Interviewer: The target is a bacterial 4Fe-4S ferredoxin-type domain-containing protein: MEKQGLLIDYEFCTGCHSCEVACKQEHEYPAGKWGIKVNEFTQQISEKRMEITYLPFPTDLCNLCHQRTSHGELPACVKHCQAACMTFGNITDLVASMVKKPKMVLFSPK

The starting minibinder is: SEEDLKRIVREIAEEVLGKDVEIEEYPLSEGILFKVASKKGNYIYLGFSEEIDEEVVREILEALR

The predicted pose of the binder on its target:
């Protein structure tokens, strides 16, 4: 089977946390456990400018939502992303997409 | 470990893109975000939490070549 991953266009992520909730509900994770968690980090883009970035980051618990994707369904986080900033697919296709745009991050959880 | 992730990414990036590759590492609570830039000016972000599939990393970085 081809390796699959999650491509996140963080330019459009609003930090809404819908992906965290959807993942928790899909996998019934208890409090304090996350399959994907929104990170906030600050990048200094010039001497006087700072940019705050929200990045949904799959944790070590993420299995690319195998219970859904094995049946042709999208990962819960992808389905519920309000900004539609996440794409699931095989690594080859995702890489082709990300080299065309800045501010994309590719994850390949095991 | 974080040090293993950093080492593997650097080793593969240097293998694919050359020793002058530029790598930035952003440790986050869930893992490490890597920015890998070629000398051509193209760059890509990669995120890993615990383990790296070296074949996947190589395939991704070959797109920057």
């Amino acid at each position: 089977m081809e390796k699959q991953g999650l491509l996140i266009d963080y330019e459009f992520c609003t930090g809404c946390h819908s992906c965290e909730v959807a993942c928790k509900q899909e996998h019934e994770y208890p409090a304090g456990k996350w399959g994907i968690k929104v990170n906030e980090f600050t990048q200094q883009i010039s001497e006087k400018r700072m940019e705050i970035t929200y990045l949904p980051f799959p944790t070590d618990l993420c299995n690319l939502c195998h219970q859904r994707t094995s049946h042709g369904e999208l990962p819960a986080c992808v389905k519920h992303c309000q900004a539609a900033c996440m794409t699931f697919g095989n690594i080859t296709d995702l890489v082709a997409s990300m080299v065309k745009k800045p501010k994309m991050v590719l994850f390949s959880p095991k | 470990s974080e040090e293993d992730l950093k080492r593997i990414v650097r080793e593969i990036a240097e293998e694919v893109l050359g020793k002058d590759v530029e790598i930035e590492e952003y440790p986050l609570s869930e893992g490490i975000l890597f920015k890998v830039a070629s000398k051509k000016g193209n760059y890509i972000y990669l995120g890993f939490s615990e383990e790296i599939d070296e074949e996947v990393v190589r395939e991704i970085l070959e797109a920057l070549r």

Designer: All structures and outcomes here are computed predictions, untested by experiment.

Interviewer: The first mutant has Y to F at position 45 and E to V at position 51. Y45, on strand 3, touches target Y10 and V105 and pairs backbones with target L106; loop residue E51 salt-bridges target K110. Tell me if these mutations compromise binding.

Designer: No, predicted binding is intact, and the start remains the running best. F45 keeps those contacts while V51 makes no lasting ones, suggesting that the hydroxyl and the bridge are both dispensable.

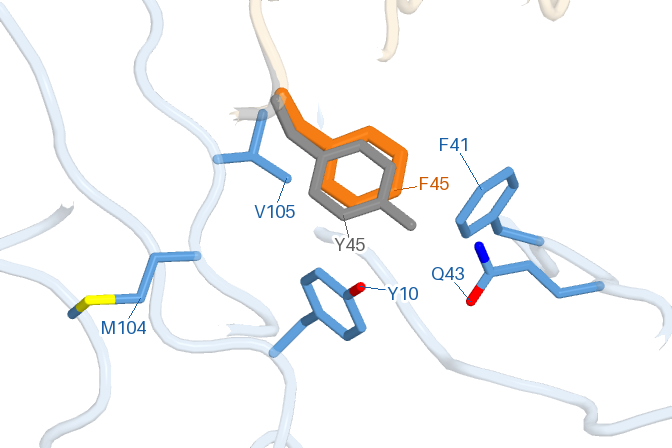
Y to F at position 45, old side chain gray and new orange, with target Y10 and V105 in blue. Only one of the repeated predictions is pictured each time, with dashes for its possible hydrogen bonds; the description keeps to bonds found in a majority of the models.

Interviewer: L33, on strand 2, rests against target F41, L55 and V105; E59, on helix 2, grazes target T92. Should L to G at position 33 with E to N at position 59 be avoided?

Designer: Yes, predicted binding drops. No reliable pose emerges. Glycine probably strips away hydrophobic contact and loosens the strand, though its effect isn't isolated.

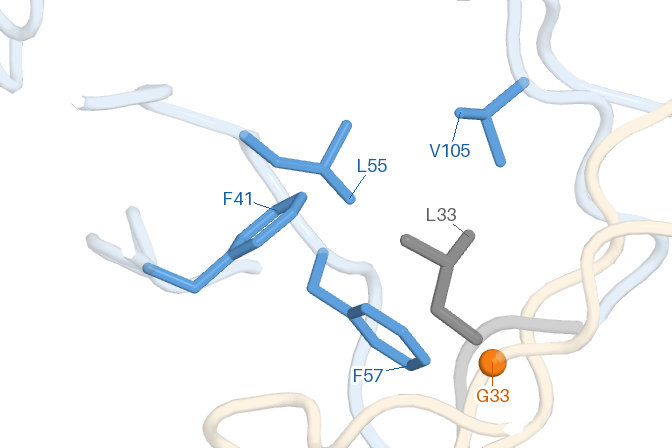
L to G at position 33, overlaid on the earlier pose, with target F41, L55 and V105.

Interviewer: Loop residue E50 lies against the target's like-charged D60. Categorise E to K at position 50: affinity-enhancing, affinity-reducing, or affinity-neutral.

Designer: Affinity-neutral in the prediction, so E50 stays. K50 salt-bridges target D60, but binder S49 and E51 stop packing against target T59 and K110, perhaps cancelling the gain.

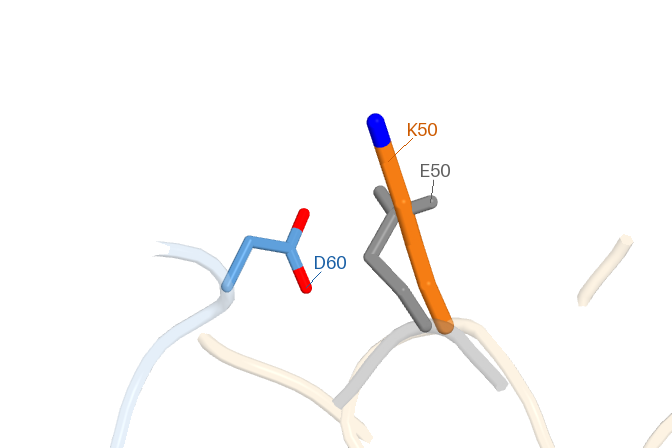
E to K at position 50, with target D60.

Interviewer: E59 only brushes target T92. Tell me if E to Q at position 59 compromises binding.

Designer: No, modelled binding is about the same, and the mutation isn't kept. Q59 hydrogen-bonds to target T92, while binder E51 loses its bridge to target K110, possibly an even trade.

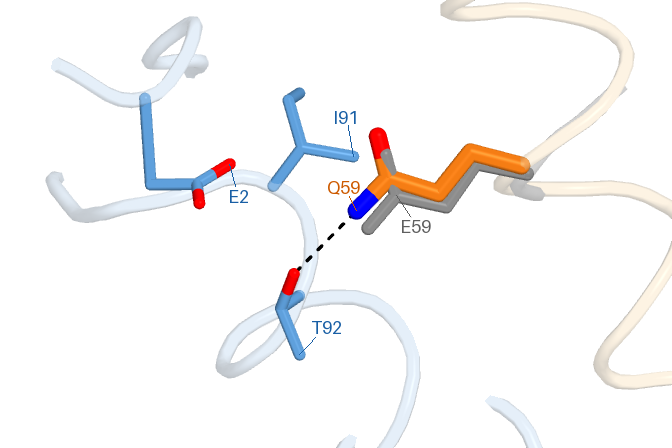
E to Q at position 59, with target I91 and T92.

Interviewer: I32, on strand 2, scarcely reaches target F57. Should I to V at position 32 be avoided?

Designer: Not necessarily; it's predicted to be neutral, so the running best stands. Valine makes the same marginal contact, so the missing carbon probably contributes little.

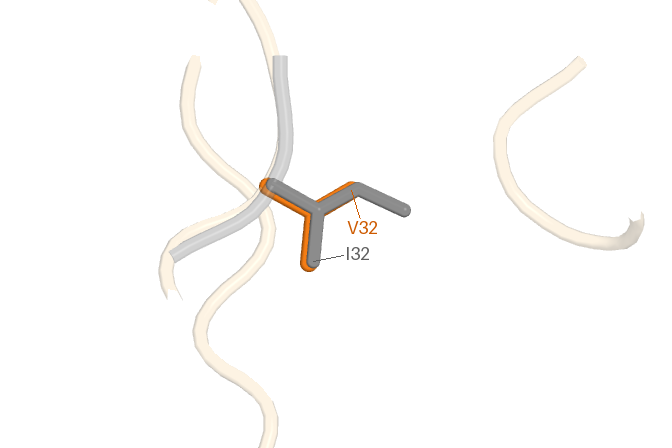
I to V at position 32, with no target residue near enough to draw.

Interviewer: G47, on strand 3, pairs backbones with target L106. Loop residue S49 touches target T59 and hydrogen-bonds to target D60's backbone. How would you categorise G to V at position 47 with S to P at position 49?

Designer: As affinity-reducing, by prediction. The binder's placement becomes uncertain. Valine may crowd the paired strands, or proline, rigid and lacking a hydroxyl, may disrupt the loop.

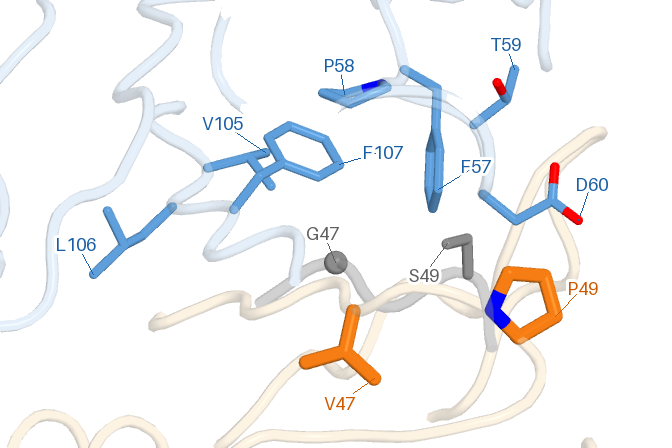
G to V at position 47 and S to P at position 49, overlaid on the earlier pose, with target T59, D60 and L106.

Interviewer: Loop residue E30 lies against target K37, F57 and T59 and hydrogen-bonds to target N39. Tell me if E to F at position 30, again with G to V at position 47, compromises binding.

Designer: Yes, computed binding is compromised, with no dependable pose. Both mutants carrying V47 suffer, which casts suspicion on it, but losing E30's hydrogen bond could also matter.

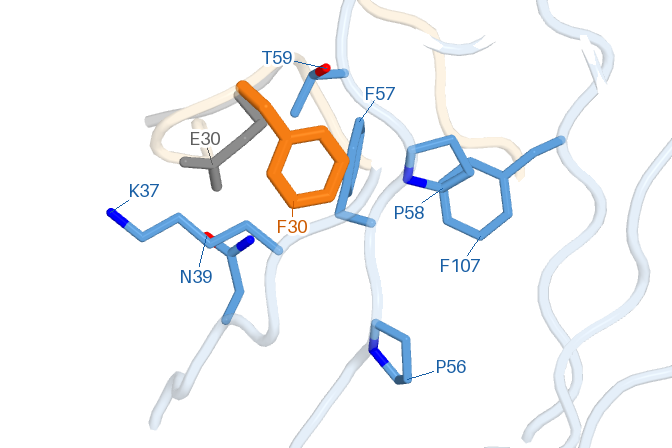
E to F at position 30, overlaid on the earlier pose, with target K37, N39 and F57.

Interviewer: L46, on strand 3, skims target V105 and L106. Should L to F at position 46 be avoided?

Designer: No, it boosts predicted binding and gives a new running best. F46 settles against target L106, probably because the larger ring spans a gap that leucine leaves. On helix 2, V56 and E59 gain contact with target S108 and I91 respectively, while I60 loses target I91 and V95.

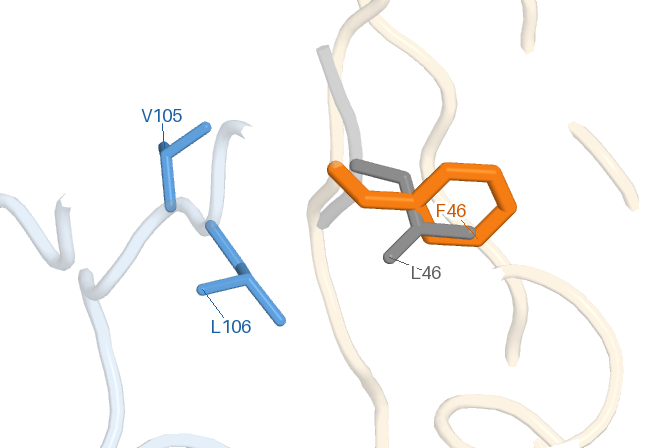
L to F at position 46, with target V105 and L106.

Interviewer: Y43, on strand 3, grazes target P102 and K103; loop residue D53 salt-bridges target K3. Categorise Y to F at position 43 with D to N at position 53.

Designer: Predicted to be affinity-reducing. F43 has no stable contact, uncharged N53 only brushes target K3, and the pose shifts, with binder F46 leaving target L106. Either the hydroxyl or the charge may help hold the binder in place.

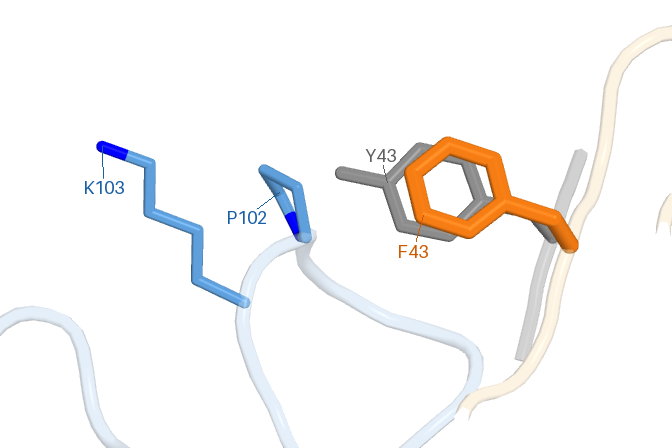
Y to F at position 43, with target P102 and K103.

Interviewer: D53 has that bridge, whereas E55, on helix 2, has no lasting target contact. Tell me if D to M at position 53 with E to R at position 55 compromises binding.

Designer: Yes, predicted binding is severely compromised. Losing the bridge is a plausible cause, but without a trustworthy pose the contacts can't settle it.

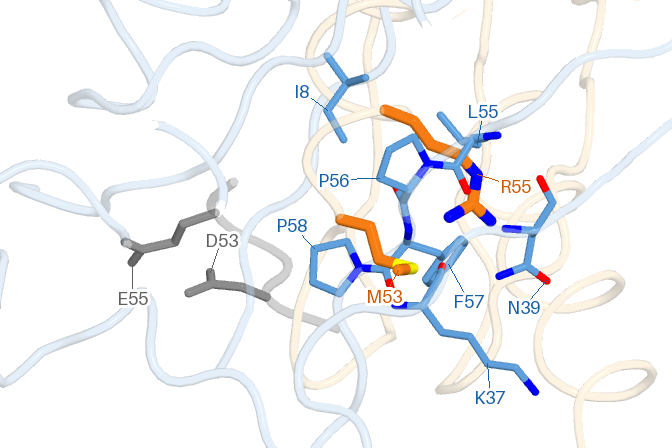
D to M at position 53 and E to R at position 55, overlaid on the earlier pose, with target K37, N39 and F57.

Interviewer: L28, on strand 1, touches target N39, F41 and F57. Y45 keeps its contacts with target Y10, V105 and L106 and now hydrogen-bonds to target Q43. Should L to F at position 28 with Y to N at position 45 be avoided?

Designer: No, the pair greatly boosts predicted binding, and both are carried forward. F28 keeps leucine's partners and takes over target L55 from binder L33, while binder Y26 gains target F41. N45 trades target Y10 and Q43 for a hydrogen bond to target M104's backbone. Broader aromatic packing and a compact amide suited to the target's strand may both help; neither is isolated.

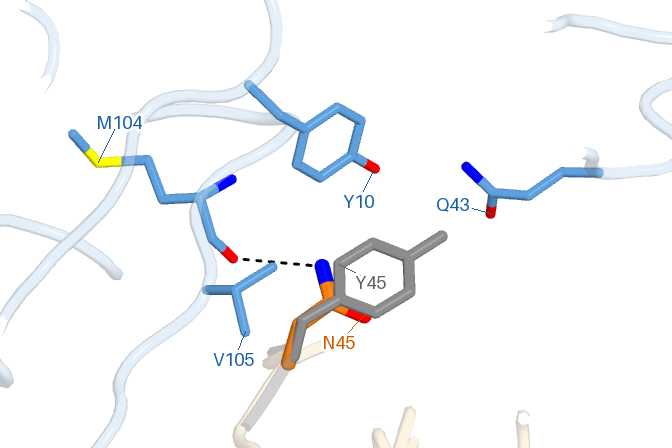
Y to N at position 45, with target Y10, Q43, M104 and V105.

Interviewer: E30 hydrogen-bonds to target N39 beside target K37, and N45 bonds to the backbones of target M104 and L106. Categorise E to R at position 30 with N to D at position 45.

Designer: Strongly affinity-reducing, as modelled. R30 salt-bridges target D60 but abandons target K37, N39 and F57. D45 hydrogen-bonds to target Y10 and loses both backbone bonds, and binder F46 leaves target L106. Aspartate's side chain cannot donate a hydrogen bond as the amide does, which may explain part of the loss.

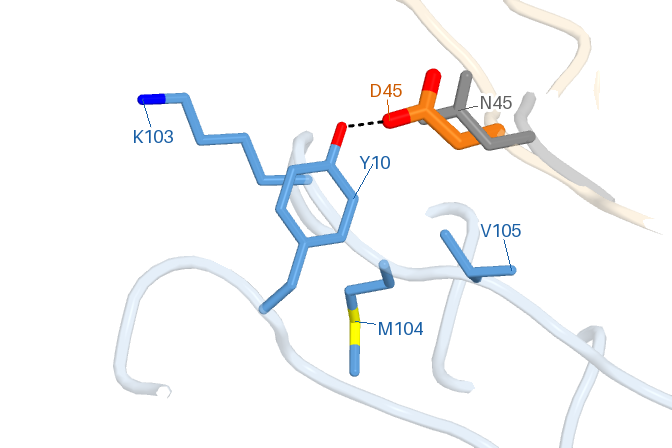
N to D at position 45, with target Y10, M104 and V105.

Interviewer: Y26, on strand 1, rests on target F41 and Q43. Tell me if Y to L at position 26, again with E to R at position 30, compromises binding.

Designer: Yes, expected binding falls sharply. L26 hardly reaches target F41, and binder L33 loses that ring too. R30 again swaps most of glutamate's partners for target D60. The new bridge apparently can't repay these losses, though the blame can't be divided.

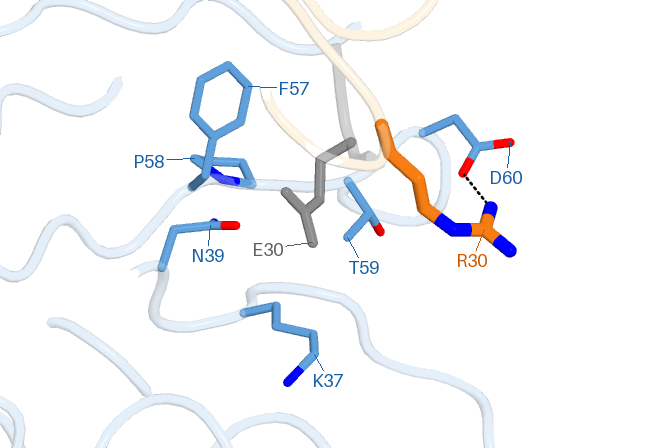
E to R at position 30, with target K37, N39, T59 and D60.

Interviewer: S49 now touches target D60, and D53 still bridges to target K3. Should S to M at position 49 with D to E at position 53 be avoided?

Designer: Yes, predicted binding drops steeply. Yet M49 reaches target F57, P58, T59 and P109, and E53 keeps the bridge. Binder F28 and V56 lose target L55 and S108 respectively, but the contacts don't readily explain so large a fall.

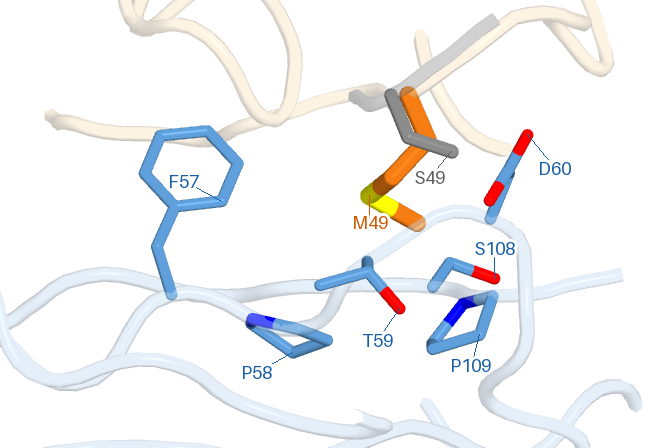
S to M at position 49, with target F57, P58, T59 and P109.

Interviewer: L33 touches target F41 and V105; N45 touches target V105 and bonds to target M104 and L106. Categorise L to I at position 33 with N to Q at position 45.

Designer: Affinity-enhancing in the prediction, making this the running best. Those contacts persist, I33 adds target F57 and F107, and Q45 adds a hydrogen bond to target Y10. Binder Y43 also bonds to target K103's backbone, though binder F28 loses target L55. Isoleucine's branching may suit the aromatic patch, and the longer amide seems to reach more partners; either could drive the gain.

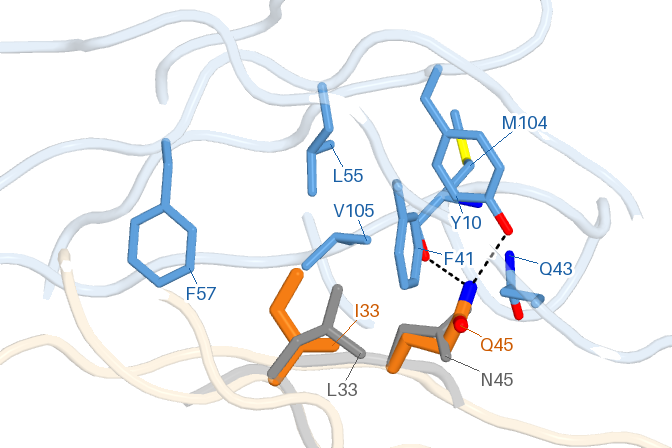
N to Q at position 45 and L to I at position 33, with target Y10, F41, F57 and M104.

Interviewer: Y43 has that new bond and rests on target P102; F46 rests on target L106. Tell me if Y to F at position 43 with F to L at position 46 compromises binding.

Designer: Yes, modelled binding is compromised. F43 keeps target P102 but loses the bond, L46 merely skims the target, and binder K35 loses a hydrogen bond to target Q43. New contacts from binder Q45 to target P102's backbone, and from binder I60 to target I91 and V95, apparently don't compensate. The earlier gain from F46 alone suggests that its reversal contributes.

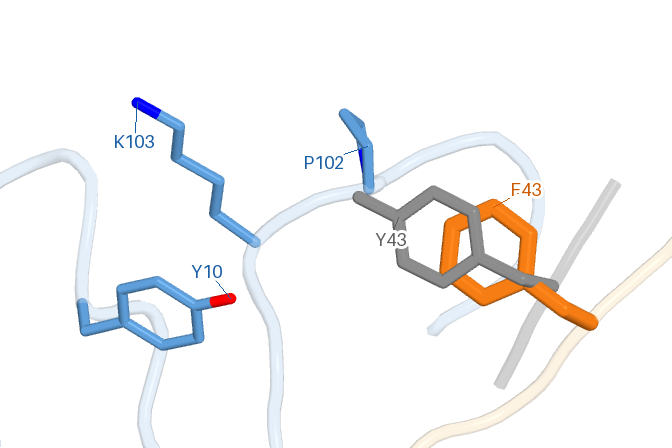
Y to F at position 43, with target Y10, P102 and K103.

Interviewer: Which design is best overall?

Designer: It carries L to F at position 28, L to I at position 33, Y to Q at position 45 and L to F at position 46. Its interface is confidently modelled, and it is predicted to bind far better than the start: SEEDLKRIVREIAEEVLGKDVEIEEYPFSEGIIFKVASKKGNYIQFGFSEEIDEEVVREILEALR

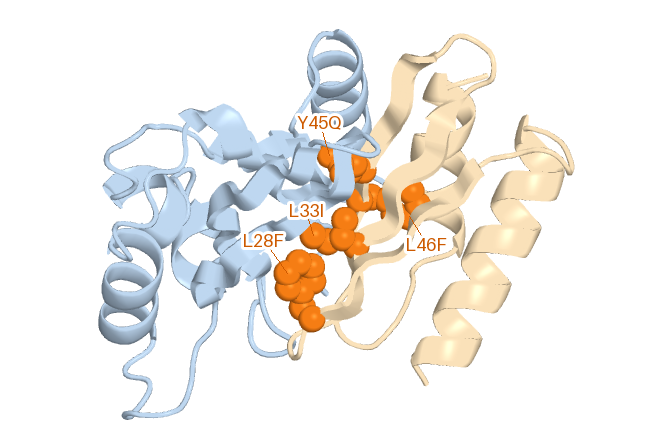
The final complex, target pale blue and binder pale orange, with side chains that differ from the start as orange spheres.

Interviewer: What does this target want from a binder?

Designer: The predictions favor a strand that pairs with target L106 through binder positions 45 and 47. That strand does best with a neutral amide at 45 bonding to target M104 and Y10, phenylalanine at 46, glycine at 47 and tyrosine at 43. They also favor covering the hydrophobic patch around target F41 and F57 with aromatics at binder positions 26 and 28 and isoleucine at 33. In the loops, they favor keeping binder E30 beside target K37 and N39, and binder D53 beside target K3.

They disfavor mutants with leucine at 26, arginine or phenylalanine at 30, glycine at 33, aspartate at 45, valine at 47, proline or methionine at 49, or replacements at 43 and 53, although all those warnings come from paired mutations. An added salt bridge to target D60 brings no predicted gain in any mutant that makes one, so a new contact has to be weighed against those it displaces.